The target is a bacterial YCII-related domain-containing protein: MARAQLLQFIYTLEPVRPEVVTDPNVWTEKDEQTFQRHWAYLSKATEEGIVILAGRAQDGQGPAICVFEAKSEAEARTFMESDPFVAEGFARARLHPFRVALQRKQKI

The starting binder is an antibody Fv, with each chain numbered sequentially: VH: QVQLVESGGGLVKPGGSLRLSCAASGFKLEVFPVSWVRQAPGKGLEWVGRIGNWWLDGTTDYAAPVKGRFTFSRDDSKNTLYLQMSSLKTEDTALYYCTTLIVDEDDDDKVYEYWGQGTLVTVSS VL: DIQMTQSPSSLSASVGDRVTITCRASQSVKNFLNWYQQKPGKAPKFLIYAASKLGGGVPSRFRGSGSGTDFTLTISSLQPEDFATYYCQQKSGTTSTFGQGTKVEIK

The predicted pose of the binder on its target:
């Protein structure tokens, strides 16, 4: 019996409008709603064990990233493109194959 | 269930200070934007300011009448937003509400806006 | 700041009537306009966002329309529970402002 093997991927997110990083003046209520759908999308995927880590650099220059597992690159690309930030045009995304080298252990 | 509970209102003299709290449950304050709105007795609604969502890293904006006198801060470990008020004036007398907008993806992406019950601030000699 | 002016300031109507409240902005707010209902002693209730979209749990008798500077809230068949004060709010920029309110009284 073959057991499914999961591959690891990372995608980066870059806002289409760079000023949305720190300037609330450029945020619309549509942007807020897209953000909340994006948050829900990644939260659910994290709870299900699909997303390993998601976060954003806090210096206004570094990347926003999502590290996750999928069965194939095609499945990974579908997951990335289904992210509301990508699907609704808030951000551009780039997908890369990835390999987690180190991850801290849960202490007992 | 999403809930917001304001507290910390009371009687204060002009020139005084007061800190209001907005305690949230059912969602993370660090993620969702929160606004403060006030209503003087018998009057209409007045926007006071907001603190931005997680992406904006809590960037704040204030209405002109309160800019420089009111400051938001957030304690994520307590899921509580604070409104620090200083140099209070009699025209700051109002019922103060906190409010948040939430998209519910489990309810056909419908938009809800939740309000607390308000906390009364009275600025009087 | 963008000024929001509501008309009328108050009105009286009977159950079943069609009620129309207007809101005018001093400059374009595009479609970034909300409507709220407030009953005495209660927090405002969210009705309409983005000028015309119903908030969650809001009865379909409420309808918002307009864009730019001129906006309308319509209640298609007034019910006894619709006696309240209604506010518009613009959210098109750094700051937000409310209209002065429209009190709806049932005859």
């Amino acid at each position: 019996m073959a057991r499914a093997q999961l591959l690891q991927f990372i995608y980066t997110l870059e806002p289409v409008r760079p000023e949305v990083v720190t300037d609330p003046n450029v945020w619309t209520e549509k942007d807020e709603q897209t953000f909340q759908r994006h948050w829900a999308y990644l939260s659910k995927a994290t709870e299900e064990g699909i997303v390993i880590l998601a976060g954003r650099a806090q210096d206004g220059q570094g990347p926003a990233i999502c590290v996750f597992e999928a069965k194939s690159e095609a499945e990974a690309r579908t997951f990335m493109e289904s992210d509301p930030f990508v699907a609704e045009g808030f951000a551009r995304a780039r997908l890369h194959p990835f390999r987690v080298a180190l991850q801290r252990k849960q202490k007992i | 269930q999403v809930q917001l509970v304001e507290s910390g209102g009371g009687l204060v003299k002009p020139g005084g200070s007061l800190r209001l709290s907005c305690a949230a449950s059912g969602f993370k304050l660090e993620v969702f934007p929160v606004s403060w709105v006030r209503q003087a007795p018998g009057k209409g609604l007045e926007w006071v300011g907001r603190i931005g969502n997680w992406w904006l890293d809590g960037t704040t904006d204030y209405a002109a009448p309160v800019k420089g006198r009111f400051t938001f801060s957030r304690d994520d470990s307590k899921n509580t937003l604070y409104l620090q008020m200083s140099s209070l004036k009699t025209e700051d007398t109002a019922l103060y509400y906190c409010t948040t907008l939430i998209v519910d993806e489990d309810d056909d992406d419908k938009v809800y806006e939740y309000w607390g019950q308000g906390t009364l601030v009275t600025v009087s000699s | 700041d963008i000024q929001m002016t509501q008309s009328p300031s108050s009105l009286s109507a009977s159950v079943g009537d069609r009620v129309t409240i207007t809101c005018r902005a001093s400059q374009s707010v595009k479609n970034f306009l909300n409507w709220y209902q407030q009953k005495p002693g209660k927090a405002p209730k969210f009705l309409i966002y983005a000028a015309s979209k119903l908030g969650g749990g809001v009865p379909s008798r409420f309808r918002g329309s307009g864009s730019g500077t001129d906006f309308t809230l319509t209640i298609s068949s007034l019910q006894p529970e619709d006696f309240a004060t209604y506010y518009c709010q613009q959210k098109s920029g750094t700051t937000s402002t409310f209209g002065q309110g429209t009190k709806v009284e049932i005859k």

The site on the target is mostly helical, running from V20 to A40 through a loop at W27 and T28, with P15, R56, Q58, F85 and F90 joining in. All structures and binding outcomes here are model predictions, not assay measurements. Each step mutates the baseline, the best design so far.

Problem: How would binding shift with heavy-chain W to G at position 55?

Solution: It is predicted to weaken sharply. This CDR-H2 tryptophan lies against target P15, V21, W27, F35, R56, A64 and F85 and hydrogen-bonds to V20 and R56. With glycine, the model cannot place the binder reliably, suggesting that the ring anchors it.

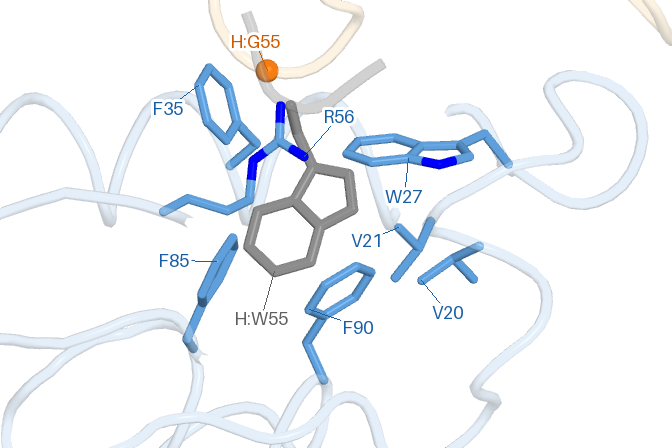
Heavy-chain W to G at position 55 near target W27, F35 and F85, with the old side chain gray, the new residue orange and the target blue. Here and below, any dashes link polar atoms that lie close in one sampled model; the text goes by what most predictions agree on, which may be fewer bonds.

Problem: Which way does binding move with heavy-chain I to N at position 102?

Solution: Steeply downward, by prediction. Either CDR-H3 residue only grazes target Q36, so direct contacts explain little. Heavy-chain D109 loses target R37, and the loop may need a hydrophobic residue at 102 to hold its shape.

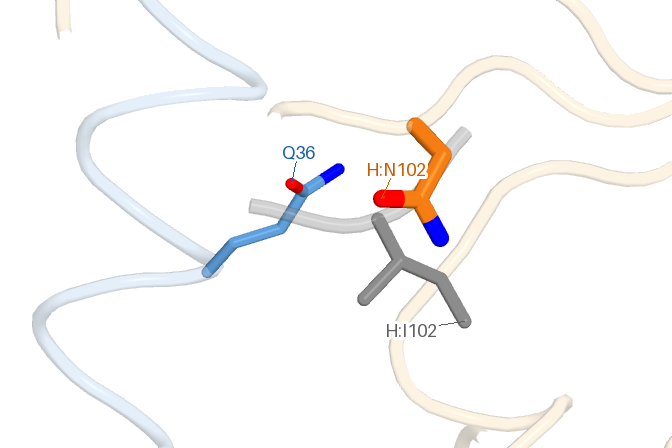
Heavy-chain I to N at position 102, beside target Q36.

Problem: Would I regret ordering light-chain F to L at position 32?

Solution: Not really; predicted binding is about the same. The CDR-L1 phenylalanine rests on target T28, while leucine makes no lasting contact. That touch appears dispensable.

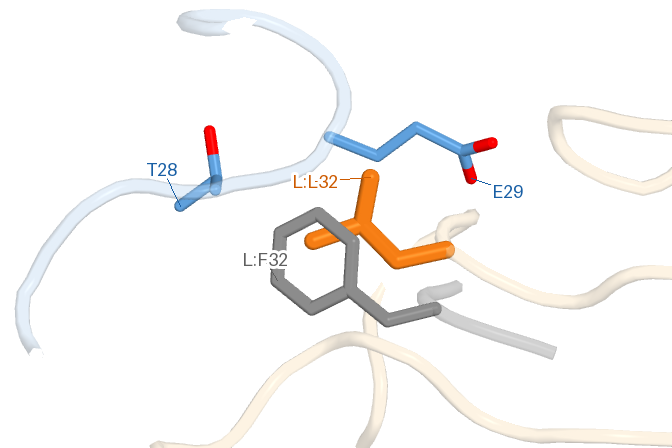
Light-chain F to L at position 32, near target T28 and E29.

Problem: What happens to binding with light-chain T to S at position 94?

Solution: It would probably not shift. Serine keeps this CDR-L3 position's packing and hydrogen bond with target N25, so threonine's extra methyl seems to add little.

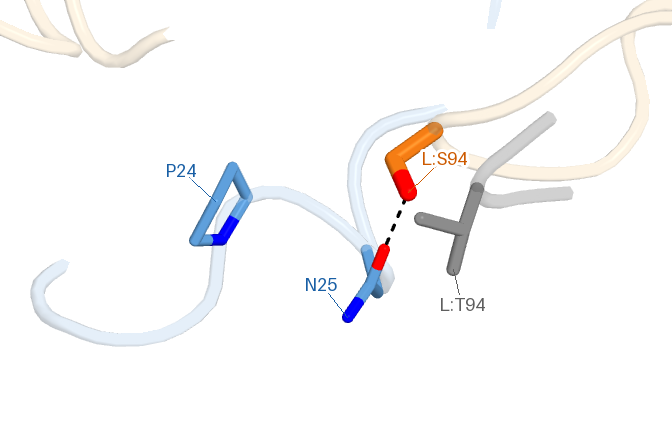
Light-chain T to S at position 94, near target P24 and N25.

Problem: In which direction does binding go with heavy-chain W to I at position 55 and L to I at position 56?

Solution: Far downward, the model predicts. The tryptophan's broad contacts and the leucine's hold on target P24 and W27 give way to an uncertain binding position. Losing the ring is a plausible cause, but this step cannot separate the mutations.

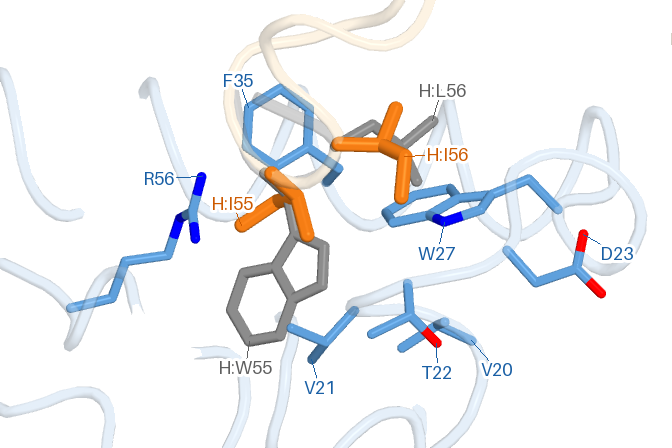
Heavy-chain W to I at position 55 and L to I at position 56, near target V21, W27 and F35.

Problem: Is light-chain Y to T at position 49 an order I'd regret?

Solution: Not especially; expected binding holds steady. This framework tyrosine brushes target Q33, whereas threonine hydrogen-bonds to target E29. Heavy-chain E113 also ends up near E29, and their repulsion may offset the new bond.

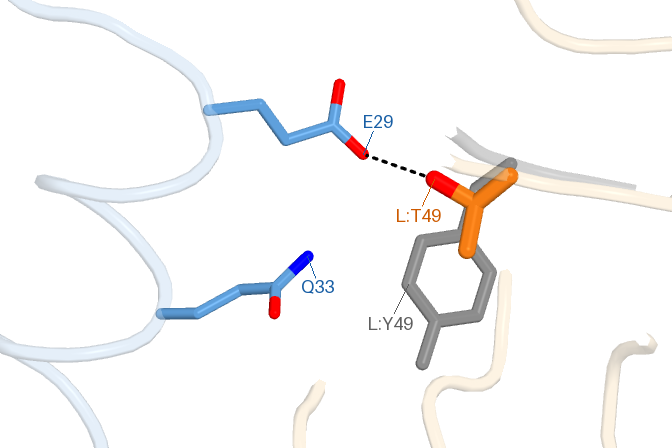
Light-chain Y to T at position 49, near target E29 and Q33.

Problem: How would binding respond to heavy-chain W to Y at position 55?

Solution: It would probably strengthen, and this becomes the baseline. Tyrosine keeps target V21, W27, F35, R56 and F85, along with its backbone hydrogen bond to R56. It gives up P15, A64 and the bond to V20, but packs against V20 and F90. The smaller aromatic ring may fit this hydrophobic pocket more comfortably.

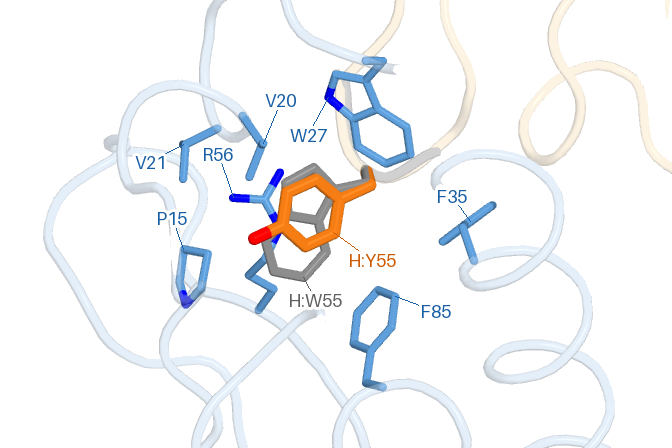
Heavy-chain W to Y at position 55, among target V20, V21, W27, F35, R56 and F85.

Problem: Does binding go up, down or nowhere with heavy-chain E to V at position 105?

Solution: Up, by prediction, so valine is carried forward. The CDR-H3 glutamate touches only target A40, with no salt bridge to nearby R37. Valine packs against both, although heavy-chain V111 loses target Q33. A compact nonpolar group may suit alanine's methyl and arginine's carbon stem better than an unpaired charge.

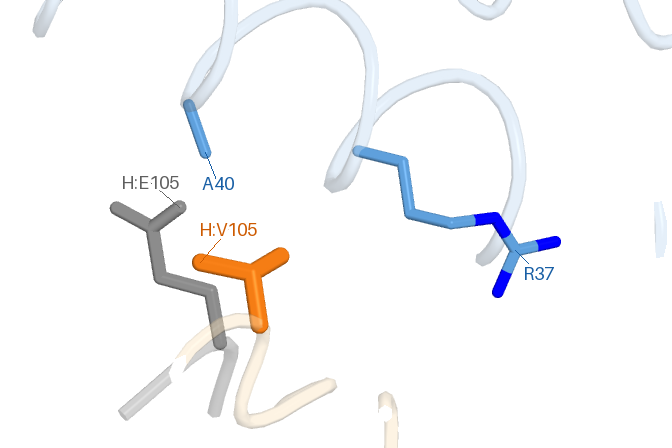
Heavy-chain E to V at position 105, beside target R37 and A40.

Problem: Would I be sorry to have ordered heavy-chain V to L at position 31?

Solution: Probably; predicted binding gets much worse. The CDR-H1 valine sits against target F35 and W39, while leucine keeps only W39. Heavy-chain W54 also trades target R56 for F35, hinting that the longer side chain disturbs a snug fit.

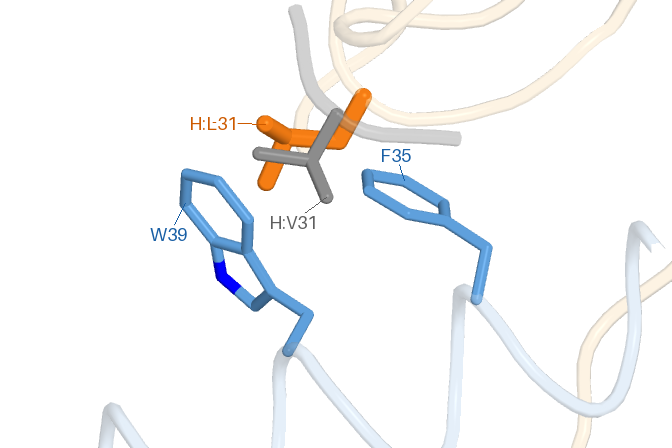
Heavy-chain V to L at position 31, beside target F35 and W39.

Problem: How would binding shift with heavy-chain N to G at position 53 and I to L at position 102?

Solution: It is expected to stay about level. Glycine gives up asparagine's hydrogen bond to target E32 and its packing on F35, while leucine grazes Q36 as isoleucine does. New contacts from heavy-chain W54 to target F35 and heavy-chain L101 to target Q33 may compensate.

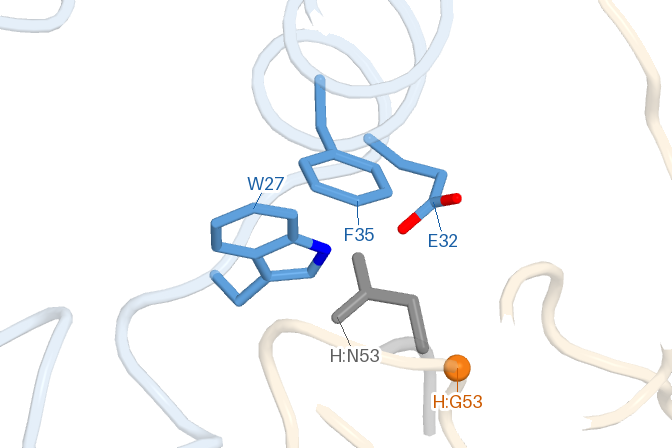
Heavy-chain N to G at position 53, near target W27, E32 and F35.

Problem: Which way does binding move with light-chain T to G at position 94?

Solution: Upward in the model, and glycine joins the baseline. Threonine's packing and hydrogen bond with target N25 give way to a backbone-to-backbone hydrogen bond. Since serine makes little difference, removing the side chain altogether may be what lets the main chains meet.

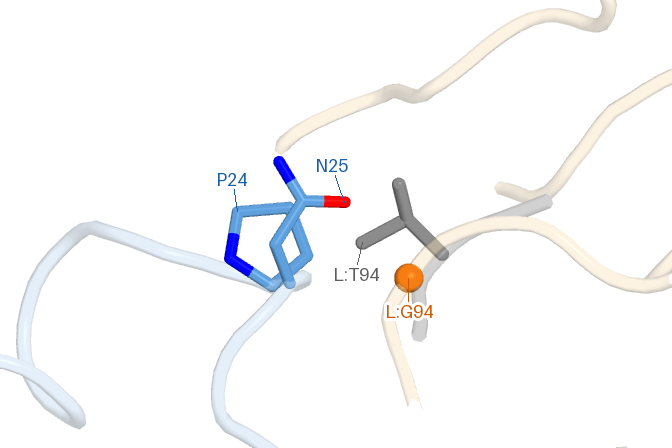
Light-chain T to G at position 94, near target P24 and N25.

Problem: Would I regret ordering light-chain F to E at position 32?

Solution: Not really; predicted binding barely changes. Glutamate keeps target T28, packs against E29 and hydrogen-bonds to its backbone. It also puts two negative charges close together, which may cancel the gain.

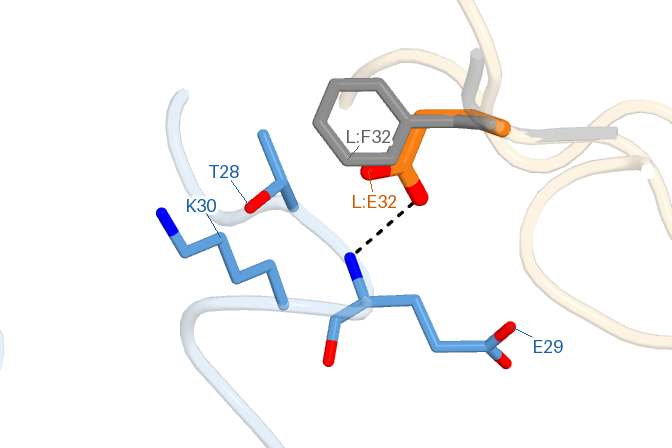
Light-chain F to E at position 32, near target T28, E29 and K30.

Problem: What happens to binding with heavy-chain Y to K at position 55 and I to L at position 102?

Solution: It would likely weaken greatly. Lysine keeps target W27 and F35 and forms a salt bridge with E32, but abandons V20, V21, R56, F85 and F90. Heavy-chain N53 loses its bond to target E32 too. Leucine still only brushes Q36 and was tolerated in the earlier pair, so suspicion falls on lysine.

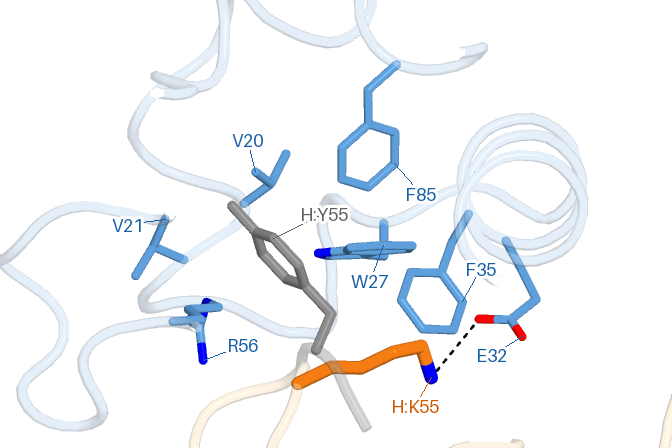
Heavy-chain Y to K at position 55, near target W27, E32, F35 and F85.

Problem: In which direction does binding go with heavy-chain G to R at position 52 and light-chain F to E at position 32?

Solution: Upward, by prediction, and both enter the baseline. Where glycine makes no stable contact, arginine packs on target P24 and hydrogen-bonds to its backbone and to N25. Heavy-chain R50 loses its own bond to P24, while heavy-chain D57 gains a salt bridge with target R56. The glutamate again meets target T28 and E29. It was neutral alone, so arginine probably drives the gain, though perhaps with its help.

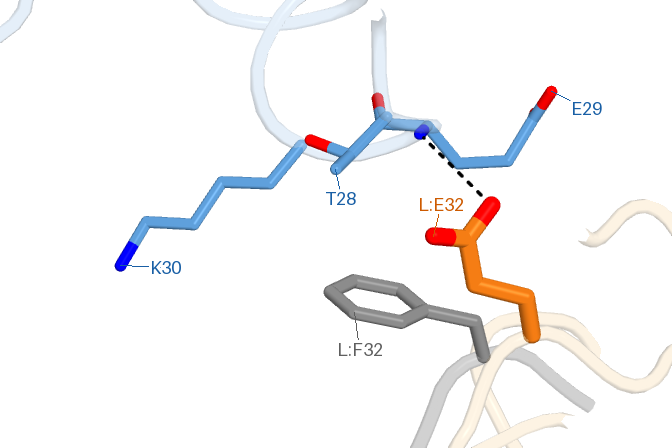
Light-chain F to E at position 32, near target T28, E29 and K30.

Problem: Is heavy-chain Y to I at position 55 an order I'd regret?

Solution: Probably; predicted binding drops a long way. Isoleucine retains target W27, F35 and the backbone bond to R56, but loses packing with R56, F85 and F90. Being hydrophobic seems insufficient without a ring's reach and flat face.

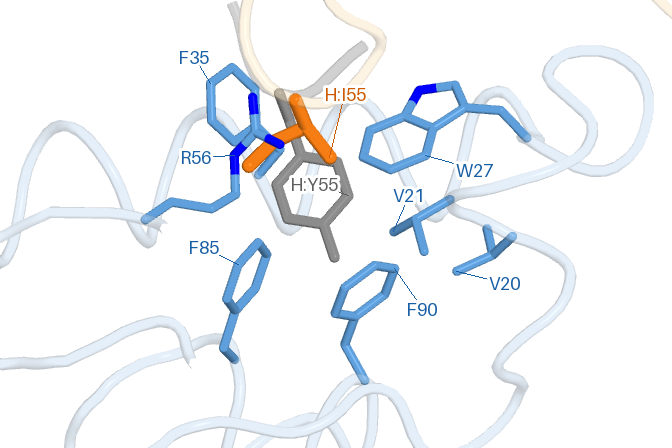
Heavy-chain Y to I at position 55, near target W27, F35, R56, F85 and F90.

Problem: How would binding shift with heavy-chain V to H at position 31?

Solution: It is predicted to weaken severely. Like leucine, histidine keeps target W39 but loses F35, and heavy-chain W54 again loses target R56. Heavy-chain R52 and L56 also loosen their hold on target P24. Extra bulk here appears to unsettle CDR-H2.

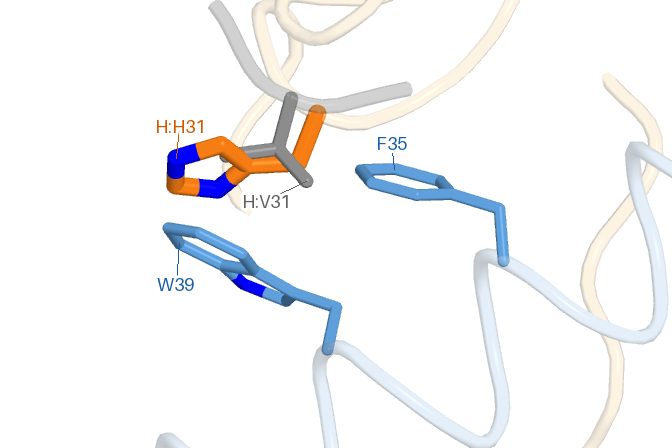
Heavy-chain V to H at position 31, beside target F35 and W39.

The best design carries heavy-chain R52, Y55 and V105 with light-chain E32 and G94. Its modelled interface is confident, and it is predicted to bind far better than the start: VH: QVQLVESGGGLVKPGGSLRLSCAASGFKLEVFPVSWVRQAPGKGLEWVGRIRNWYLDGTTDYAAPVKGRFTFSRDDSKNTLYLQMSSLKTEDTALYYCTTLIVDVDDDDKVYEYWGQGTLVTVSS VL: DIQMTQSPSSLSASVGDRVTITCRASQSVKNELNWYQQKPGKAPKFLIYAASKLGGGVPSRFRGSGSGTDFTLTISSLQPEDFATYYCQQKSGGTSTFGQGTKVEIK

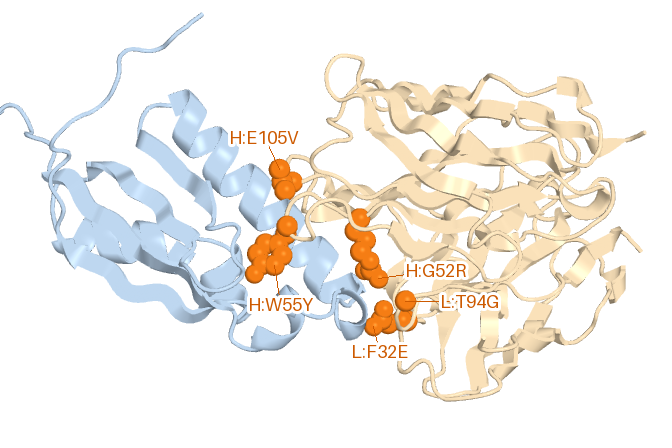
The final complex, with the target pale blue, the binder pale orange and side chains that differ from the start as orange spheres.

Above all, the predictions favor an aromatic residue at heavy-chain 55, preferably tyrosine, in the pocket formed by target W27, F35, R56, F85 and F90. They favor a small valine at heavy-chain 31 against target F35 and W39, another at heavy-chain 105 against target R37 and A40, and probably arginine at heavy-chain 52 to hydrogen-bond with target P24 and N25. Glycine is preferred at light-chain 94, although its bond to N25 is not evident in the final model, while light-chain 32 and 49 are forgiving.

The changes predicted to cost most are removing the ring at heavy-chain 55, enlarging heavy-chain 31, and placing polar asparagine at heavy-chain 102, a position that matters despite hardly touching the target.